A nanobody against a Paenibacillus ubiquitin-like domain

The target was a ubiquitin-like domain-containing protein from an unclassified Paenibacillus, and the sequence used may be just one of its domains. The binder was a nanobody of 121 residues. All structures and outcomes here were computed, so they forecast binding rather than measure it.

Target sequence: MQSAIITFIINSGQTETVQDLEISLGITLKQLLVLLQTAYLLPEQHQFKCEFSATGEEWNSLEDGEMLSNVIFGDGSLIRIILI

Starting nanobody: QVQLVESGGGSVQAGGSLRLSCAASGYTFNIFLFAWFRQAPGKGDERVAVIFRDTGETNYADSVKGRFTISQDNAKNTVYLQMNSLKPEDTALYYCASMTLSSSATLGANWGQGTQVTVSS

A model of the two together, with the target as the first chain:
């Protein structure tokens, strides 16, 4: 299973946390978000707006059902998670 | 990285039991939690059970409390899911996940490919 190091940017309304993750790419965004909630890295009771950027310069919406291997092809991509 | 391989799935009649295994290999020293998830058609992913490796703390989905038990054997780098009193609603692909934290503070997330559990009435 392929993996990549990605940068997570978690915006909790009051703070912004930046965290590198090395993840297996054969999963959907939803599966990753639930695991992060399980590890207490994301809250359980929030809605999330998720965005993807390959470089940090252009941001596009990322849907829960998206397979991460469809958008991530190597290290250095960013995922921004905005609590709504 | 960590590789995870599930086993123990199969077909069983309602009321029956199964025991799933998830064997971890690779940099297992850094694992701080294991979790079992399931994916059923039309229901999306559900977190079933979690165990925190060092403390032994566990959590369960309400739908499985009292019927499922997560446990670990650290000598074998293996986590188990004992599933009793199975219902047709438990039919799903069951997969395990782990999270790691390296000495450089890099988090890792890894998943197995899963094992199918089918519960017939």
């Amino acid at each position: 299973m392929q993996s990549a190091i990605i940068t997570f940017i978690i915006n909790s309304g009051q703070t912004e946390t930046v965290q590198d993750l090395e993840i297996s790419l054969g999963i959907t965004l939803k599966q990753l978000l639930v695991l992060l909630q399980t590890a207490y890295l994301l809250p359980e009771q929030h809605q999330f707006k998720c965005e993807f950027s390959a470089t940090g310069e252009e941001w596009n919406s990322l849907e829960d059902g998206e397979m991460l291997s469809n958008v991530i092809f190597g290290d250095g991509s960013l995922i921004r998670i905005i609590l709504i | 990285q960590v590789q995870l391989v599930e086993s123990g799935g199969g077909s069983v009649q309602a009321g029956g039991s199964l025991r799933l295994s998830c064997a971890a290999s690779g940099y297992t020293f850094n694992i701080f939690l294991f979790a079992w998830f399931r994916q059923a058609p039309g229901k999306g992913d559900e977190r079933v059970a979690v165990i925190f490796r060092d403390t032994g703390e566990t959590n369960y989905a309400d739908s499985v409390k009292g019927r499922f038990t997560i446990s670990q054997d650290n000598a074998k780098n293996t986590v188990y899911l004992q599933m009793n009193s199975l219902k047709p609603e438990d039919t799903a692909l069951y997969y395990c996940a782990s999270m790691t934290l390296s000495s450089s503070a890099t988090l890792g997330a890894n998943w197995g490919q899963g094992t199918q559990v089918t519960v017939s009435s």

Residues are numbered sequentially along each chain, not by an antibody scheme. The starting design lay across a helix and a strand of the target. Its framework and CDR3 covered the helix: Phe37, Ala97, Met99 and Trp111 gathered around the target's Leu35, while Asp45 and Tyr95 hydrogen-bonded to the target's Gln31. The nanobody's Arg47 bonded to the target's Thr38 and formed a salt bridge with its Glu44. Near the helix's end, Phe32 and Leu33 of CDR1 rested on the target's Ala39, and Phe52 of CDR2 met the target's Tyr40.

Along the strand, CDR3 residues Ala105, Leu107 and Ala109 made backbone hydrogen bonds to the target's Gln19, Glu22 and Ser24. Each variant below was built on the best design so far, called the template, and compared with it.

Variant 1. L33H+A97L was a far poorer predicted binder, and the template stayed. The nanobody's Leu33 had rested on the target's Ala39, and its Ala97 on the target's Leu35; now the complex could not be modelled reliably. Histidine brings polarity to a nonpolar contact, and leucine needs much more room than alanine, so either swap could have disturbed the fit against the helix.

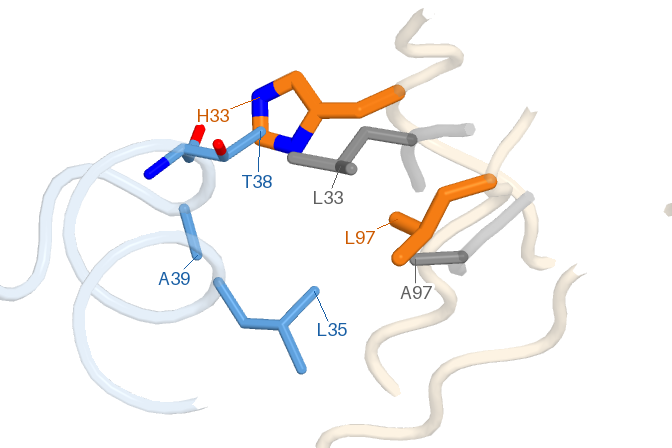
L33H+A97L beside the target's Leu35, Thr38 and Ala39, with old side chains in gray, new ones in orange and target residues in blue. Throughout, dashed lines are the polar contacts of just the one model drawn; a bond that most other predictions lack is treated as absent in the text.

Variant 2. F52L+N110K also gave a much poorer predicted binder and was dropped. In CDR2, Leu52 failed to hold the contact that phenylalanine had made with the target's Tyr40. In CDR3, Lys110 traded asparagine's hydrogen bond to the target's Ser24 for one to Ser3 and a salt bridge with Glu22. The nanobody's Gln1 and Met99 lost contacts too. An attractive charge pair was no guarantee of a better interface.

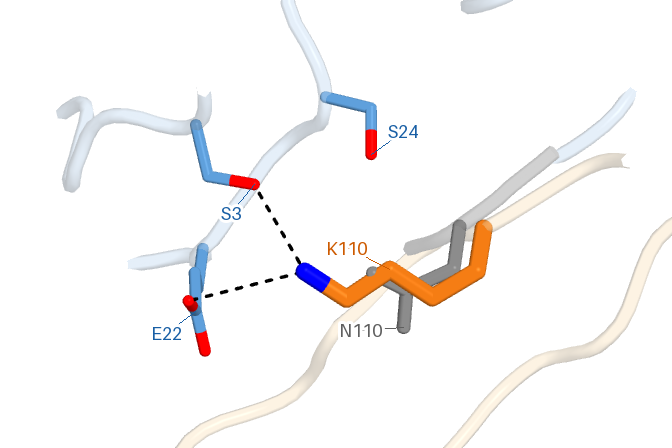
N110K with the target's Ser3, Glu22 and Ser24.

Variant 3. T106I made an essentially equal predicted binder and was not adopted. Like the threonine before it, this CDR3 isoleucine only grazed the target's Asp20 and Glu22. The extra nonpolar surface apparently found little to cover.

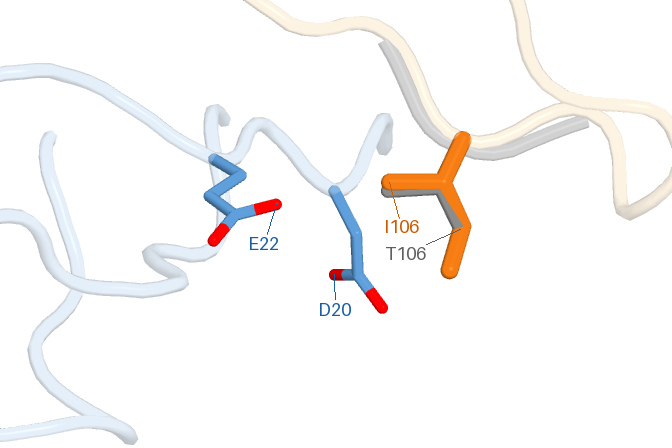
T106I near the target's Asp20 and Glu22.

Variant 4. T106I+L107I was a better predicted binder and became the template. The nanobody's Ile106 now lay against the target's Asp20, Leu21 and Glu22. Ile107 kept leucine's contacts with the target's Gln19, Leu21 and Leu41 and its backbone bond to Glu22, and added a backbone bond to Asp20. Elsewhere, the nanobody's Met99 left the target's Leu41. Since T106I alone had been neutral, the gain needed L107I, alone or in combination. Side chains that branch at the beta carbon favor extended backbones, which may have helped the pairing here.

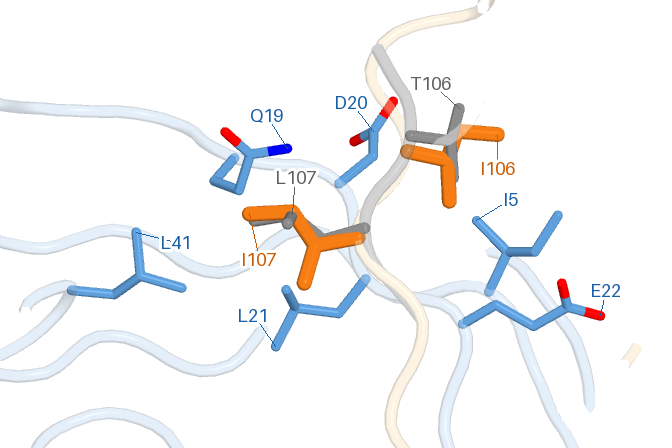
T106I+L107I among the target's Ile5, Gln19, Asp20, Leu21, Glu22 and Leu41.

Variant 5. With L33A+F52L, the nanobody was a far poorer predicted binder, so neither swap was kept. Its Leu33 and Phe52 had touched the target's Ala39 and Tyr40, and no dependable placement emerged without them. Shrinking both may have removed too much cover from the end of the helix. Each position had featured in an earlier setback, so neither could be singled out.

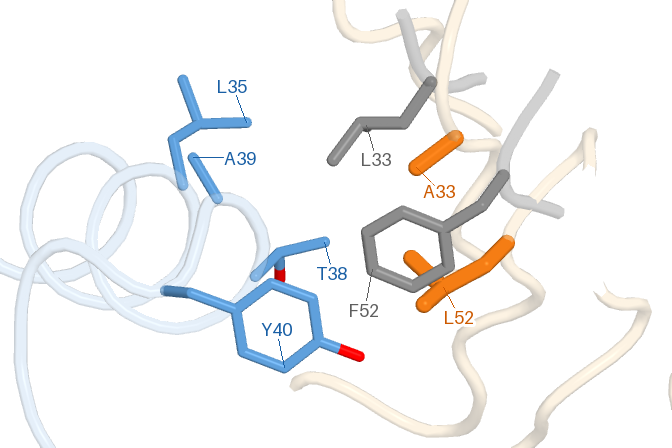
L33A+F52L near the target's Leu35, Thr38, Ala39 and Tyr40.

Variant 6. A105Q was neither a better nor a poorer predicted binder, and the template stood. This CDR3 residue hydrogen-bonded to the target's Gln19 through its backbone both before and after. A main-chain bond can survive a change of side chain, and the longer glutamine added no contact.

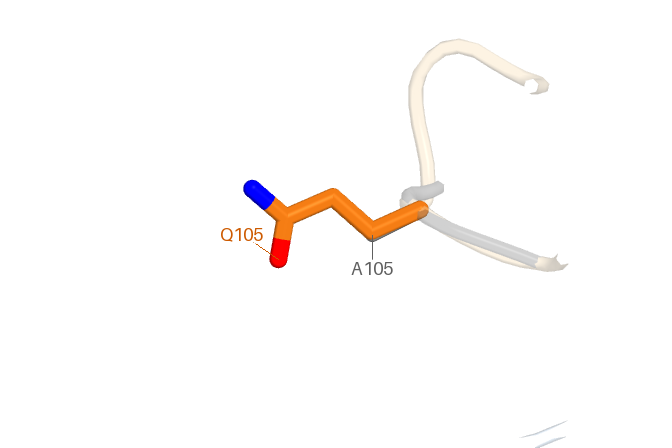
A105Q, with no target residue near enough to be drawn.

Variant 7. G108S produced a poorer predicted binder and was set aside. The CDR3 glycine had only brushed the target's Glu22, whereas serine hydrogen-bonded to it. However, the nanobody's Ile106 lost its packing against the target's Asp20 and Leu21. Glycine permits backbone shapes that other residues resist, so adding a side chain may have shifted the loop at a cost greater than the new bond's value.

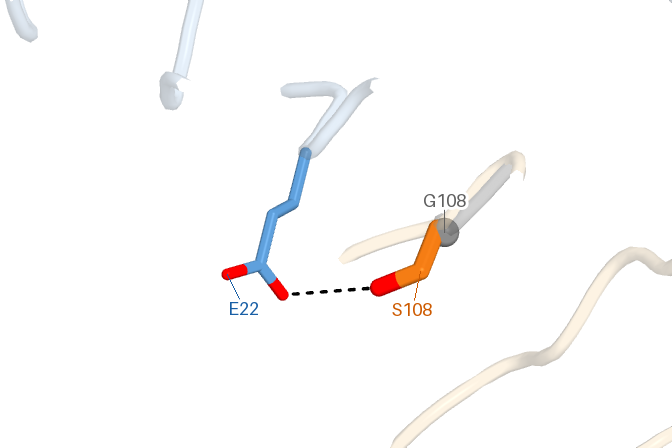
G108S beside the target's Glu22.

Variant 8. F52Y+N110Y yielded a better predicted binder, which took over as the template. The nanobody's Tyr52 kept the ring contact with the target's Tyr40 and added a hydrogen bond to the backbone of Thr38. Its Asn110 had by now been only skimming the target's Ser24, whereas Tyr110 both leaned on Glu22 and hydrogen-bonded to it. The nanobody's Trp111 also gained a backbone bond to the target's Ser24. Tyrosine offers a broad ring tipped with a hydroxyl, which plausibly suited both partly polar sites, though the swaps' contributions were not separated.

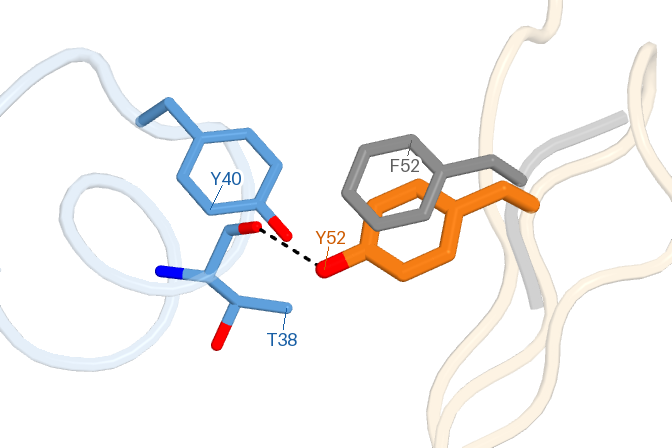
F52Y with the target's Thr38 and Tyr40.

Variant 9. M99V was a better predicted binder and was carried forward. At this CDR3 position, valine touched the target's Leu35 and Ala39, just as methionine had. The differences lay elsewhere: the nanobody's Phe32 reached the target's Tyr40 and its Trp111 settled against Ser24, while its Phe37 left Leu35. The gain belonged to this single swap. A shorter, less flexible side chain may have let the surrounding residues sit more snugly.

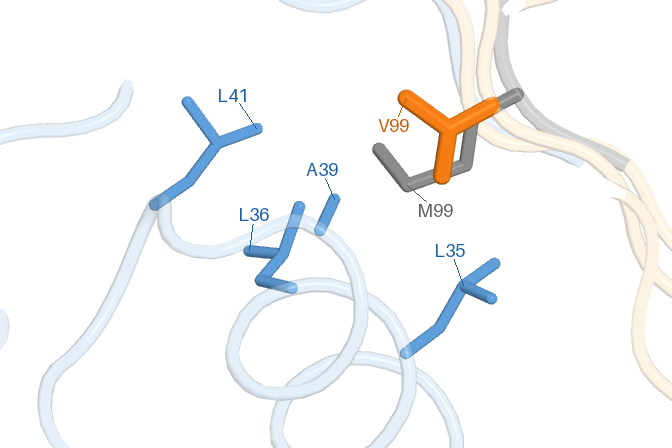
M99V among the target's Leu35, Leu36, Ala39 and Leu41.

Variant 10. G108H+Y110H came out a poorer predicted binder and went no further. In CDR3, His108 made the close contact and hydrogen bond with the target's Glu22 that glycine had lacked. His110 still touched Glu22, but its hydrogen bond went to the target's Ser24. Meanwhile the nanobody's Ile107 lost its packing with the target's Leu21, and Trp111 its packing with Ser24. As with G108S, a new bond at position 108 coincided with lost packing nearby, although the second swap may have contributed here.

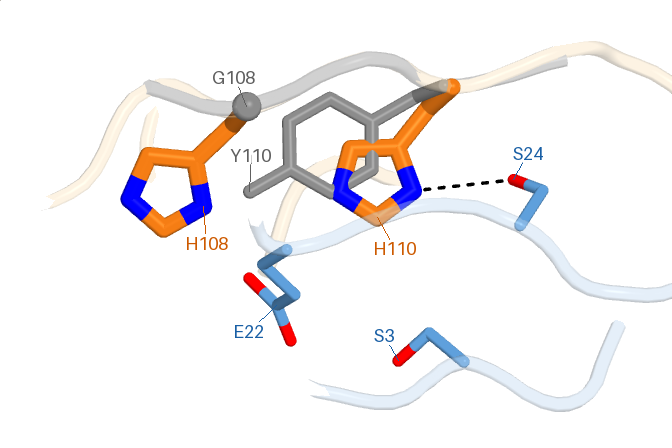
G108H+Y110H near the target's Ser3, Glu22 and Ser24.

Variant 11. L33R+V99A was a far poorer predicted binder, leaving the template in place. The nanobody's Leu33 had covered the target's Thr38 and Ala39, and its Val99 the target's Leu35 and Ala39. The variant had no trustworthy bound arrangement. Arginine would bring a charge to this largely nonpolar patch, and alanine could leave a gap. Every replacement of Leu33 had ended this way, though always alongside another swap.

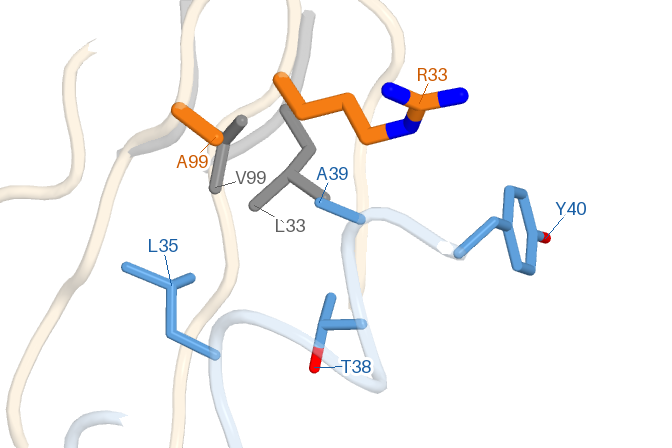
L33R+V99A beside the target's Leu35, Thr38, Ala39 and Tyr40.

Variant 12. Y52F+I107L, which restored two starting residues, was a comparable predicted binder and was not kept. The nanobody's Phe52 stayed against the target's Tyr40 but lacked tyrosine's hydrogen bonds to that residue and to the Thr38 backbone. Its Leu107 lost the target's Leu21 while retaining Gln19, Leu41 and the backbone bond to Glu22. Both positions had been part of earlier gains, yet neither the hydroxyl nor the beta branch seemed essential in this template.

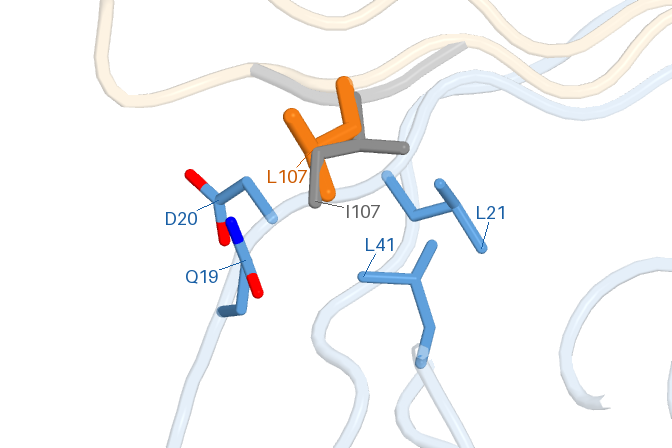
I107L with the target's Gln19, Asp20, Leu21 and Leu41.

Variant 13. A105T left the design an equivalent predicted binder, so the alanine stayed. In this template the nanobody's Ala105 had no consistent contact, and threonine recovered the backbone bond to the target's Gln19. That bond apparently counted for little.

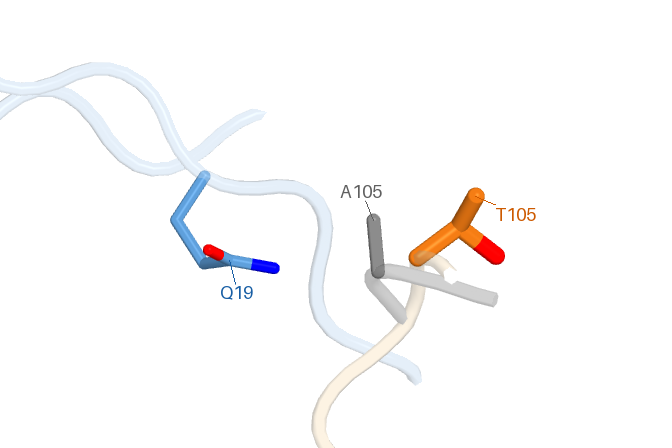
A105T next to the target's Gln19.

Variant 14. A109P+Y110N resulted in a much poorer predicted binder and was discarded. The nanobody's Ala109 had paired backbone to backbone with the target's Glu22 and Ser24; proline instead pressed against Ile23 and Leu35. Asn110 gave up tyrosine's hold on the target's Glu22 and touched Met1. The nanobody's Ile107 and Trp111 lost strand contacts as well, although its Phe37 regained the target's Leu35. Proline has no backbone NH to donate, making disrupted pairing a likely cause, but the loss of tyrosine could also have mattered.

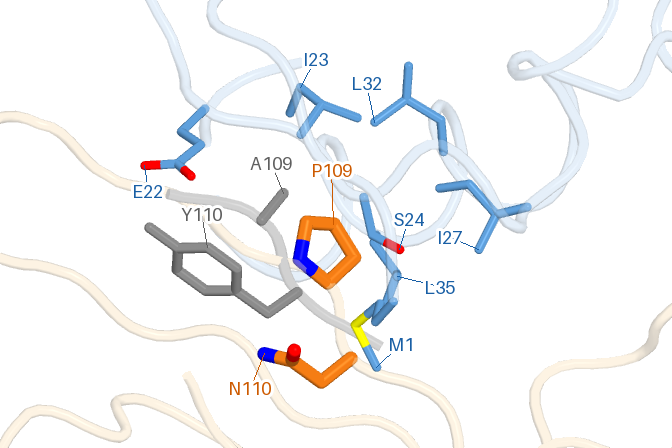
A109P+Y110N among the target's Met1, Glu22, Ile23, Ser24, Ile27, Leu32 and Leu35.

Variant 15. Y52Q+I106V was about as good a predicted binder as the template, which was retained. The nanobody's Gln52 lost tyrosine's hydrogen bonds and hardly reached the target's Tyr40. Its Val106 kept the target's Asp20 but let go of Ile5 and Leu21, while its Trp111 gained the target's Leu32. That these losses cost so little suggested that position 52 did not strictly need a ring, nor position 106 the full length of isoleucine.

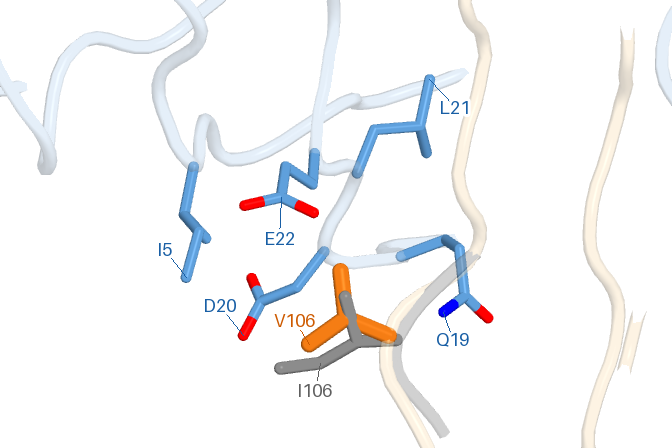
I106V near the target's Ile5, Gln19, Asp20, Leu21 and Glu22.

Variant 16. A105M+I106L gave a similar predicted binder and was not taken up. In CDR3, Met105 found no lasting contact, like the alanine it replaced. Leu106 kept isoleucine's contacts with the target's Ile5, Asp20 and Leu21 and added Glu22, so a different nonpolar shape seemed acceptable there. The salt bridge from the nanobody's Arg47 to the target's Glu44 disappeared without an evident net penalty.

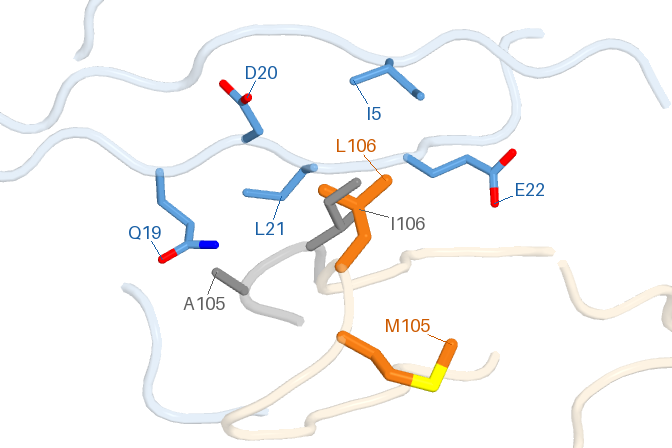
A105M+I106L with the target's Ile5, Gln19, Asp20, Leu21 and Glu22.

Variant 17. F32L+S98T was a better predicted binder and became the template. In CDR1, Leu32 gave up phenylalanine's contacts with the target's Ala39 and Tyr40. In CDR3, Thr98 only brushed the target's Leu35, as serine had. Farther off, the nanobody's Gln3 gained a hydrogen bond to the backbone of the target's Met1, and its Trp111 reached the target's Leu32. The Arg47 salt bridge and the bond from the nanobody's Tyr52 to the target's Tyr40 were lost. The swapped residues' own contacts did not explain the gain; a small resettling of the nanobody was one possibility.

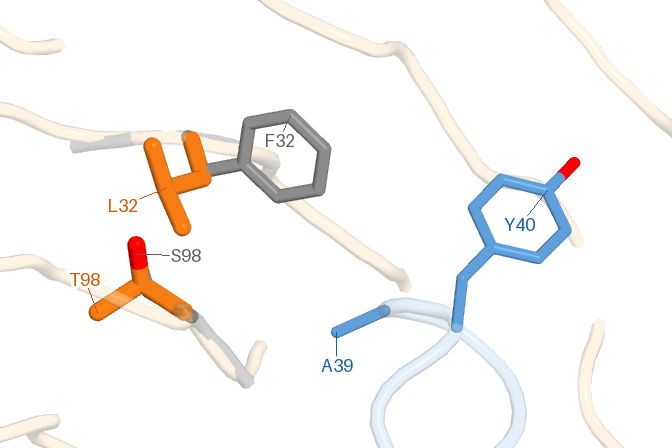
F32L+S98T near the target's Ala39 and Tyr40.

Variant 18. Y52M+Y110S proved a far poorer predicted binder and was dropped. The nanobody's Met52 lost the bond to the target's Thr38 backbone and scarcely met Tyr40. Its Ser110 abandoned the target's Glu22 and only skimmed Ser24 and Leu35. The bonds from the nanobody's Gln3 and Trp111 to the target's Met1 and Ser24 also vanished, though its Gln1 gained one to Ser24. Because glutamine had been tolerated at position 52, the loss of Tyr110 was the likelier cause, but no variant isolated it.

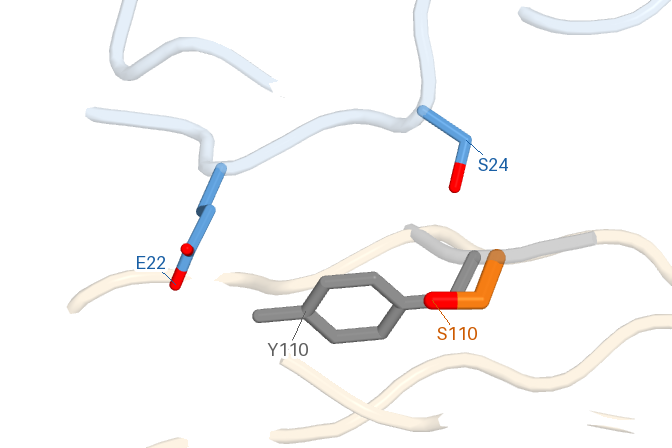
Y110S beside the target's Glu22 and Ser24.

The best design overall was variant 17, a far better predicted binder than the start, with a confidently modelled interface. It carried F32L+F52Y+S98T+M99V+T106I+L107I+N110Y.

Final nanobody: QVQLVESGGGSVQAGGSLRLSCAASGYTFNILLFAWFRQAPGKGDERVAVIYRDTGETNYADSVKGRFTISQDNAKNTVYLQMNSLKPEDTALYYCATVTLSSSAIIGAYWGQGTQVTVSS

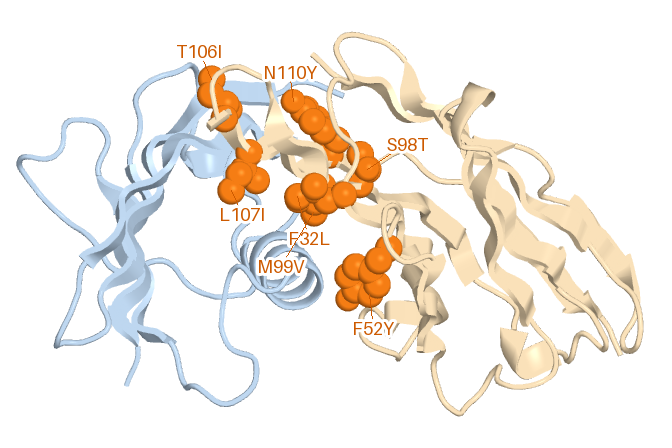
The whole final complex, with the target in pale blue, the nanobody in pale orange and the side chains that differ from the start as orange spheres.

On the target's helix, the predictions favored compact nonpolar side chains over Leu35 and Ala39: the nanobody's Leu33, Ala97 and Val99. Around them, its Phe37, Val50 and Trp111 supplied further packing, while its Asp45, Tyr95 and Arg47 hydrogen-bonded to the target's Gln31 and Thr38. These six supporting positions were never swapped, so their importance was inferred from contacts alone.

Along the target's strand, the predictions favored a CDR3 able to pair through its backbone, with aliphatic side chains at 106 and 107, glycine at 108, alanine at 109 and tyrosine at 110 against the target's Glu22. Nanobody position 105 was indifferent to the residues tried. Tyrosine fitted at 52, although variants with phenylalanine or glutamine there held level.

The changes to avoid, judged mostly from paired swaps, were replacing the nanobody's Leu33, adding a side chain at 108, putting proline at 109 and giving up Tyr110. Above all, the predictions did not favor a new polar bond to the target's Glu22 when it came at the expense of nearby packing.